The target is a hemerythrin domain-containing protein from Comamonas.

Target sequence: MNIDKFKADHLAILSGIQRLRDLTRLGVPAADEIAAALVKFSTTIRLHLAAEDKFLYPSLEKSQDPQIVAMSQRFEREMADIAQRFMAFARNWNVGAKIAADFDGFRRAANLTLKPVWDRMQQENREFYPRIEAM

Starting binder sequence: SAEERRRHLEEFRKMMRDAFEERKEDIKKLPPEKRKIQLKLLEEIGADFIEFIQNIEKEEPPSPEEAEKDRKFIKFIRKEIKEALKEIEKL

Predicted complex (target, then binder):
């Protein structure tokens, strides 16, 4: 099964996380640019997750490989929570004035929110996608 | 099934259109001096939506009816991108 688009989306997401971290290191002066990057990044994640939920996971749940079916169902459930937390984070911090007013709060929320996204993208790249490609 | 895929694509086009409209409304609430960066992001978001639809069509060619819906959706987004670019020129 060809999943090159989903793998490319993962690279874009990982790069987006790195960009957000790099901008955050610049501190309060970057607050408007951080907010703009966060809005763009949240849209990228929303599209990626929607594509997985609507096209990838349903197709894989019809697989004759029980491990693929089990992994797909588990990843789908776990991703819903990660996505919900990320979308709430993105909405809370979508304006530079909010970030500037509580920069330490933003950094803590970002660290708590972005790490699960990063870890999941890497887990899918390392464990899930190779098995799908071998089908 | 083909019917199930068609339903998912319709839901996805609706979700992308709703997200685009929500972003436009958020931008209108900003002071004019802060809108330029957000309007540039709206263009990038629109381009991402177009690319997403086009990539799906490459992976699985749509029926003529679904192709027409995709074409109308892309035309809508391109019109909105043009409007965003015009607004940037005024700022």
């Amino acid at each position: 099964m060809n999943i090159d688009k989903f793998k490319a989306d993962h690279l874009a997401i990982l790069s987006g996380i790195q960009r957000l971290r790099d901008l955050t290191r610049l501190g309060v002066p970057a607050a408007d640019e951080i907010a703009a990057a966060l809005v763009k990044f949240s849209t990228t994640i929303r599209l990626h997750l929607a594509a997985e939920d609507k096209f990838l996971y349903p197709s894989l749940e019809k697989s004759q490989d029980p491990q693929i079916v089990a992994m797909s169902q588990r990843f789908e459930r776990e991703m819903a929570d990660i996505a919900q937390r990320f979308m709430a984070f993105a909405r809370n911090w979508n304006v530079g004035a909010k970030i500037a007013a509580d920069f330490d709060g933003f950094r803590r929320a970002a660290n708590l929110t972005l790490k699960p996204v990063w870890d999941r993208m890497q887990q899918e790249n390392r464990e899930f996608y190779p098995r799908i490609e071998a089908m | 099934s083909a019917e199930e895929r068609r339903r998912h694509l319709e839901e996805f086009r609706k979700m992308m259109r709703d997200a685009f409209e929500e972003r436009k409304e958020d931008i209108k609430k900003l002071p004019p001096e802060k809108r330029k960066i957000q309007l540039k992001l709206l263009e990038e978001i629109g381009a991402d939506f177009i690319e997403f639809i086009q990539n799906i069509e490459k992976e699985e060619p749509p029926s003529p009816e679904e192709a027409e819906k995709d074409r109308k959706f892309i035309k809508f987004i391109r019109k909105e991108i043009k409007e965003a670019l015009k607004e940037i020129e005024k700022l």

Every structure and binding outcome below is a prediction, with no measured affinity behind it.

## Variant 1: D26I and I56T

What happens when the binder takes D26I in helix 1 and I56T in helix 2? The starting design cannot be placed reliably on the target, so neither old residue has known contacts.

The variant is predicted to bind far better and becomes the reference, the best design so far, on which further mutations are made. I26 rests on target V95, and T56 on target K54 and F55. Isoleucine plausibly suits a valine neighbour better than charged aspartate does, but neither mutation is tested alone.

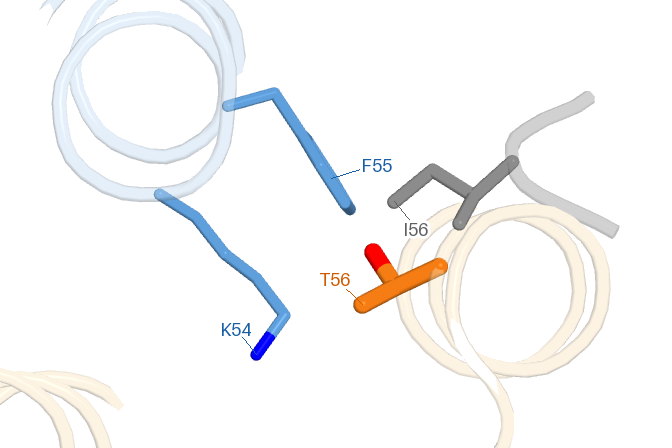
I56T beside target K54 and F55, with the old side chain gray, the new one orange and target residues blue. In every panel, a dashed line is a polar contact in that particular model; only those that persist from model to model count as bonds in the text.

## Variant 2: M15F and L91A

Binder M15, in helix 1, lies against target R46, while the binder's terminal L91 has no lasting contact. How do M15F and L91A fare together?

Predicted binding is reduced, and both are dropped. F15 still meets R46 and A91 stays off the target, so the contacts do not explain the loss.

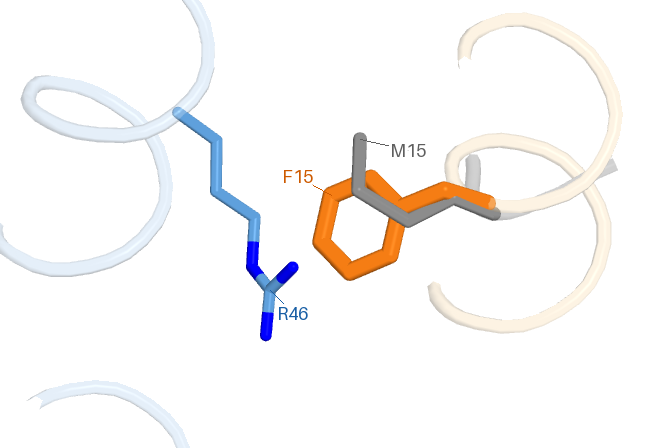
M15F beside target R46.

## Variant 3: R23E

Binder R23, in helix 1, touches target V39 and hydrogen-bonds to the backbone of target N94. What does reversing its charge with R23E do?

The variant is predicted to bind far worse, with no reliable placement, and is discarded. Glutamate cannot donate a hydrogen bond to a backbone carbonyl as arginine can, so an anchor is probably lost.

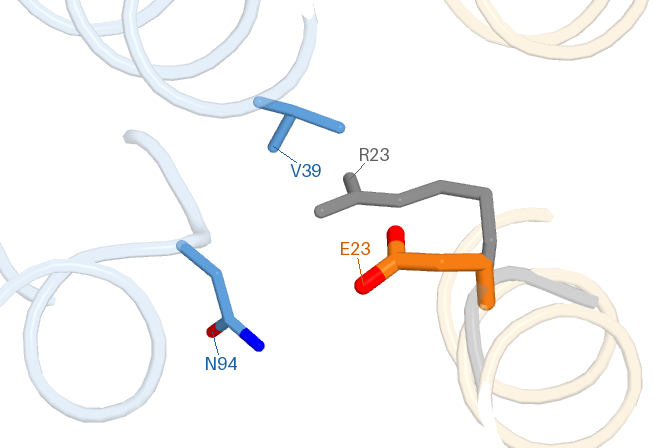
R23E overlaid on the reference's pose, near target V39 and N94.

## Variant 4: L41Y and E44F

In binder helix 2, L41 nestles against target A36, V39 and K40, and E44 grazes K40. How does this patch respond to L41Y and E44F?

Predicted binding falls sharply, the pose becomes uncertain, and the reference stands. The rings may be too bulky here, though either mutation could be responsible.

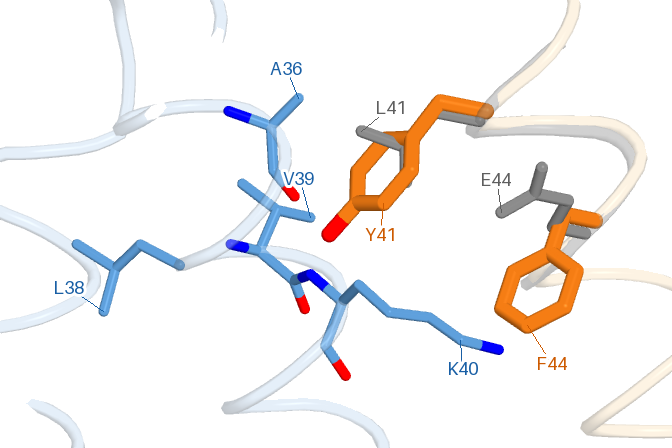
L41Y and E44F overlaid on the reference's pose, near target A36, V39 and K40.

## Variant 5: M15F

What does M15F do by itself, at the binder position facing target R46?

Predicted binding is improved, and F15 joins the reference. The ring lies against R46. Binder R5, F12 and E60 gain contacts with target P58, R46 and F55 respectively, while binder L9 leaves target K54 and binder K34 leaves target D32. The benefit may come from this wider resettling. It also points to L91A as the liability in variant 2.

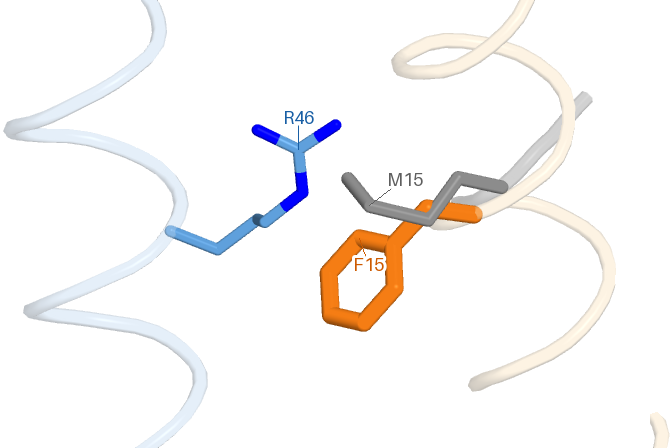
M15F next to target R46.

## Variant 6: R23E

Binder R23 still contacts target V39 and the N94 backbone. With F15 in place, how does R23E fare?

Once more the variant is predicted to bind far worse and has no dependable pose, so R23 stays. F15 apparently cannot make up for the missing hydrogen bond.

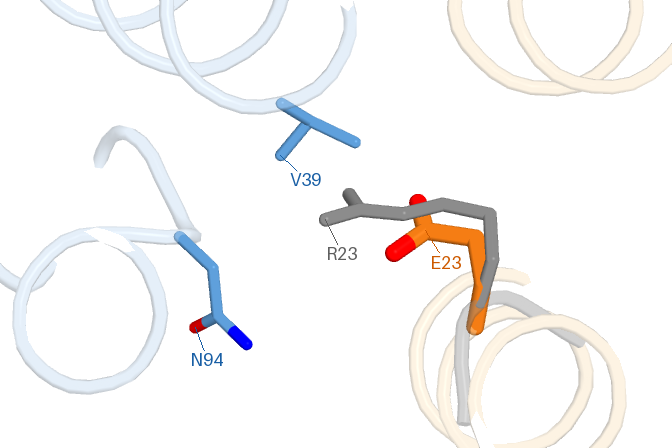
R23E laid onto the reference's pose, beside target V39 and N94.

## Variant 7: Q38R

Binder Q38, in helix 2, only brushes target D32 and A36. What follows from Q38R?

Predicted binding is greatly reduced, no clear pose emerges, and the mutation is set aside. A nearby aspartate might seem welcoming, but the new arginine may crowd or repel binder R23.

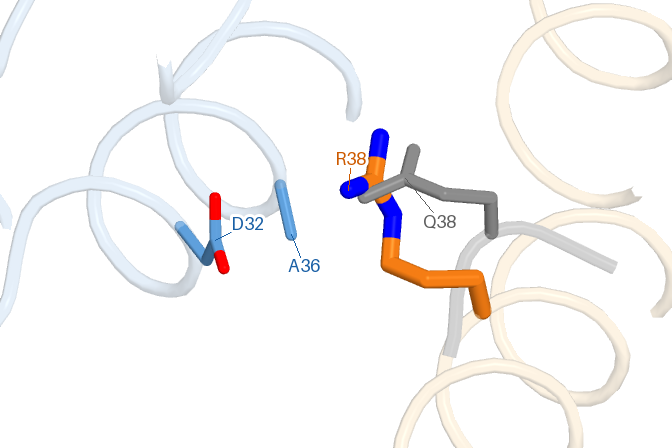
Q38R near target D32 and A36.

## Variant 8: F15S

Binder F15 leans on target R46. What happens when F15S swaps the ring for a small polar group?

Predicted binding is essentially unchanged, and the reference keeps F15. Serine hydrogen-bonds to R46, which may compensate for the lost packing. An aromatic ring is evidently not required here.

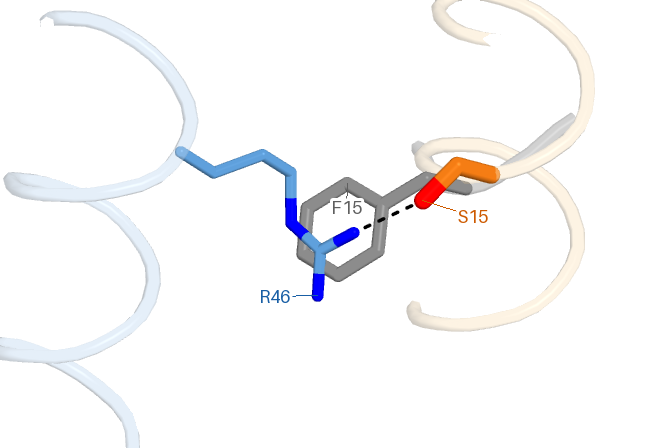
F15S beside target R46.

## Variant 9: D48H and F49Q

In binder helix 2, D48 forms a salt bridge with target K40, and F49 covers target T43 and L47. What is the effect of D48H with F49Q?

The variant is predicted to bind far worse and is not kept. Its placement is unreliable. Removing a charge pair and a hydrophobic contact together probably costs too much, though their shares cannot be separated.

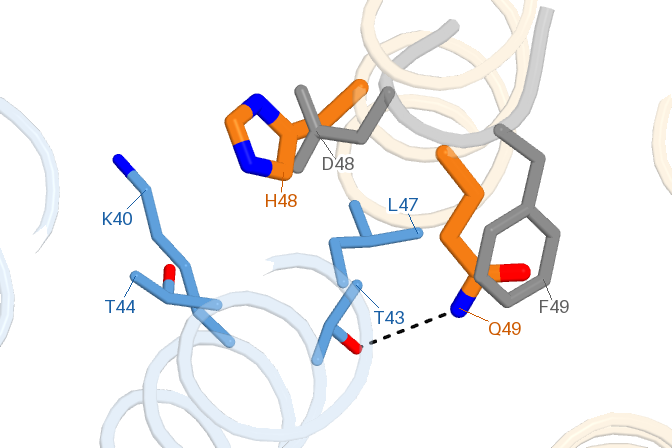
D48H and F49Q near target K40, T43, T44 and L47.

## Variant 10: F12K and E60R

Binder F12, in helix 1, sits against target R46, L47 and A50, and the binder's loop residue E60 touches target F55. How do F12K and E60R fare?

Predicted binding drops steeply, the pose is unresolved, and both are discarded. Lysine would put positive charge beside R46 and a hydrophobic patch, a plausible cause, although E60R may contribute.

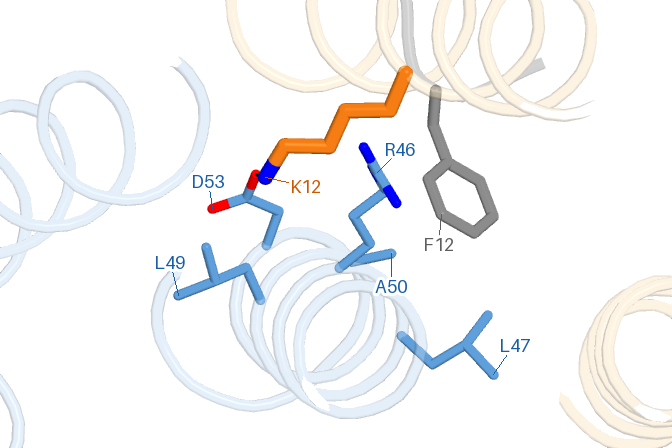
F12K near target R46, L47, L49, A50 and D53.

## Variant 11: I37L and N55E

Neither I37 nor N55, both in binder helix 2, touches the target consistently. What do I37L and N55E bring?

The variant is predicted to bind better and becomes the reference. L37 reaches target D32 and A36, binder E55 makes no lasting contact, and binder E60 slips off target F55. Leucine's different branching may fit this surface better, but N55E could also help indirectly.

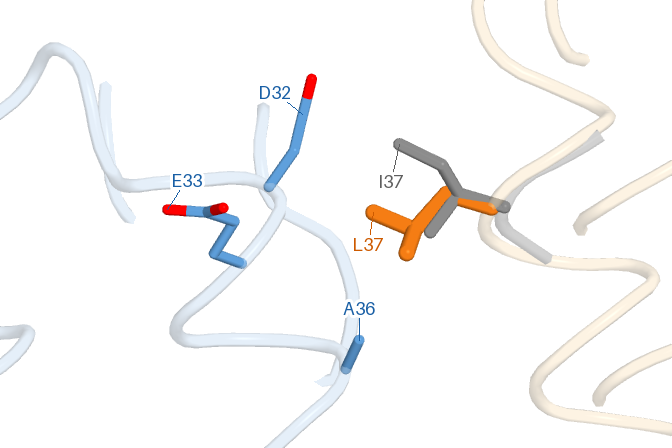
I37L near target D32, E33 and A36.

## Variant 12: E51K and A67K

Binder E51 in helix 2 and A67 in helix 3 have no persistent target contacts. What comes of E51K and A67K?

Predicted binding stays about the same, and the reference is retained. Neither lysine engages the target, which probably explains why the added charge is tolerated.

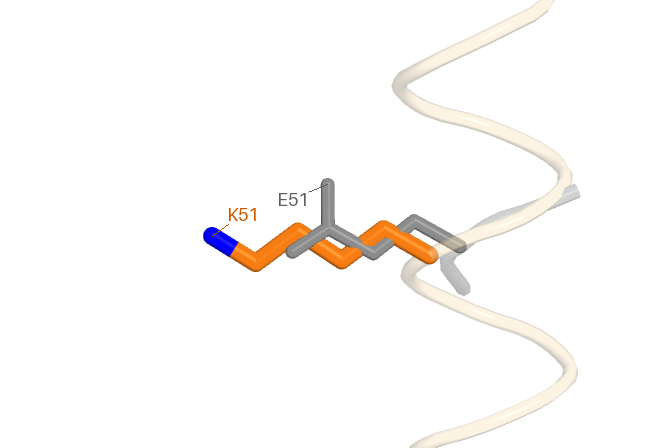
E51K, with no target residue close enough to be drawn.

## Variant 13: R23E and Q38R

Binder R23 contacts target V39 and the N94 backbone, while binder Q38 skims target D32 and A36. What happens when R23E and Q38R are combined?

Predicted binding is improved, and both enter the reference, although each was very damaging alone. R38 takes over the hydrogen bond to the N94 backbone, E23 only grazes V39, and binder I26 gains contact with N94.

The site seems to want a single arginine, supplied from either helix: R23E alone leaves none, and Q38R alone gives two. The single mutations preceded I37L and N55E, however, so the background may also matter.

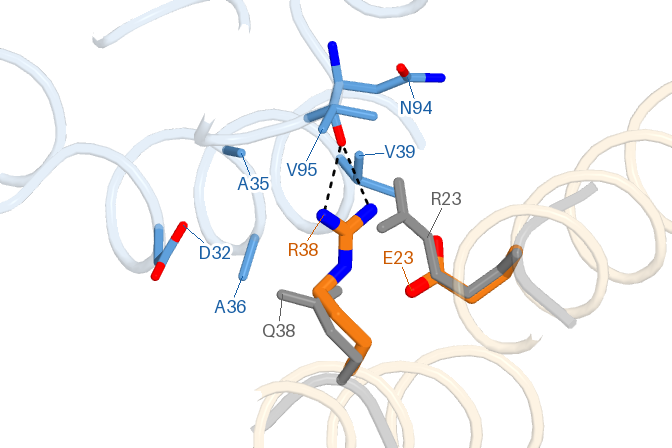
R23E and Q38R near target D32, A35, A36, V39, N94 and V95.

## Variant 14: L30Y and F49I

The binder's loop residue L30 has no regular target contact, while binder F49 lies on target T43 and L47. How does L30Y with F49I compare?

The variant is predicted to bind worse and is dropped. Y30 hydrogen-bonds to the backbone of target G96, but I49 scarcely reaches T43 and L47. Binder M16 gains target R46 and binder I45 gains target V39, while binder F15 loses a contact with T43. Thinner packing around T43 may outweigh the additions.

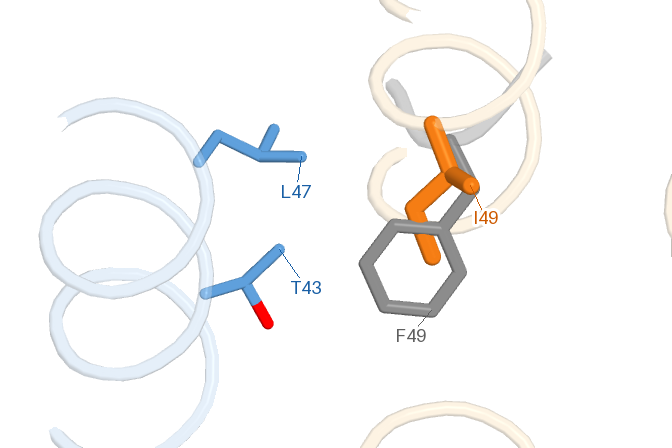
F49I beside target T43 and L47.

## Variant 15: H8N and I45L

Binder H8, in helix 1, rests on target D53, and binder I45, in helix 2, on target T43. What do H8N and I45L change?

Predicted binding is reduced, so the reference stands. N8 makes only glancing contact with D53. L45 still meets T43, but binder F15 no longer does. Binder E4 moves away from the like-charged target E76, a relief that perhaps cannot offset the looser packing.

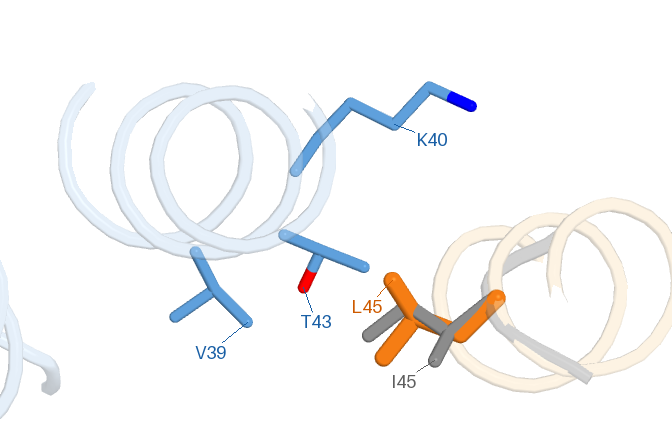
I45L near target V39, K40 and T43.

## Variant 16: L41F and E60L

Binder L41 fits against target A36, V39 and K40, and binder E60 is back against target F55. How do L41F and E60L fare?

The variant is predicted to bind far worse and is discarded. F41 keeps A36 and K40 but misses V39, and L60 leaves the target. Binder L37, F52 and T56 lose target D32, A51 and F55 respectively. Meanwhile binder D48 gains target L47, and binder F52 and T56 gain packing and a hydrogen bond, respectively, with target K54. The ring may shift helix 2, though E60L could share the blame.

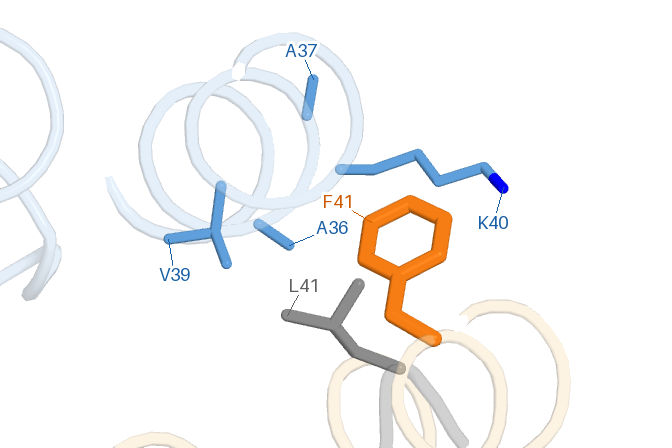
L41F near target A36, A37, V39 and K40.

## What the predictions favor

The best design overall is variant 13, which carries M15F, R23E, D26I, I37L, Q38R, N55E and I56T. It has a confidently modelled interface and is predicted to bind far better than the start.

Final binder sequence: SAEERRRHLEEFRKFMRDAFEEEKEIIKKLPPEKRKLRLKLLEEIGADFIEFIQETEKEEPPSPEEAEKDRKFIKFIRKEIKEALKEIEKL

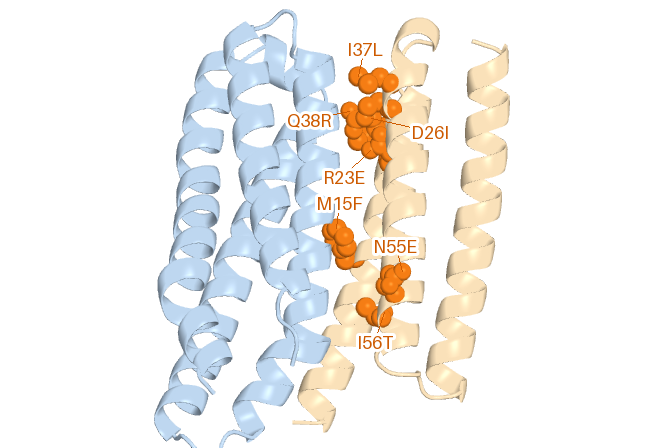
The final complex, with the target pale blue, the binder pale orange and side chains that differ from the start as orange spheres.

The predictions favor hydrophobic coverage of the target's helical face. Binder F12, F49 and F52 surround target L47, binder I45 covers target T43, and leucines at binder positions 37 and 41 meet target A36. Facing target R46, binder position 15 accepts phenylalanine or serine.

At one end, the models favor a single arginine, at binder position 23 or 38, bonding to the target N94 backbone, with binder I26 against target V95. At the other, binder H8 meets target D53, and binder T56, E59 and E60 gather at target F55. Binder E22, K34 and D48 supply opposite charges for target R91, D32 and K40.

The predictions argue against having arginine at both or neither of binder positions 23 and 38. More tentatively, since these mutations come paired with others, they disfavor rings at binder position 41, lysine at 12, smaller side chains at 8 and 49, and loss of the negative charge at 48.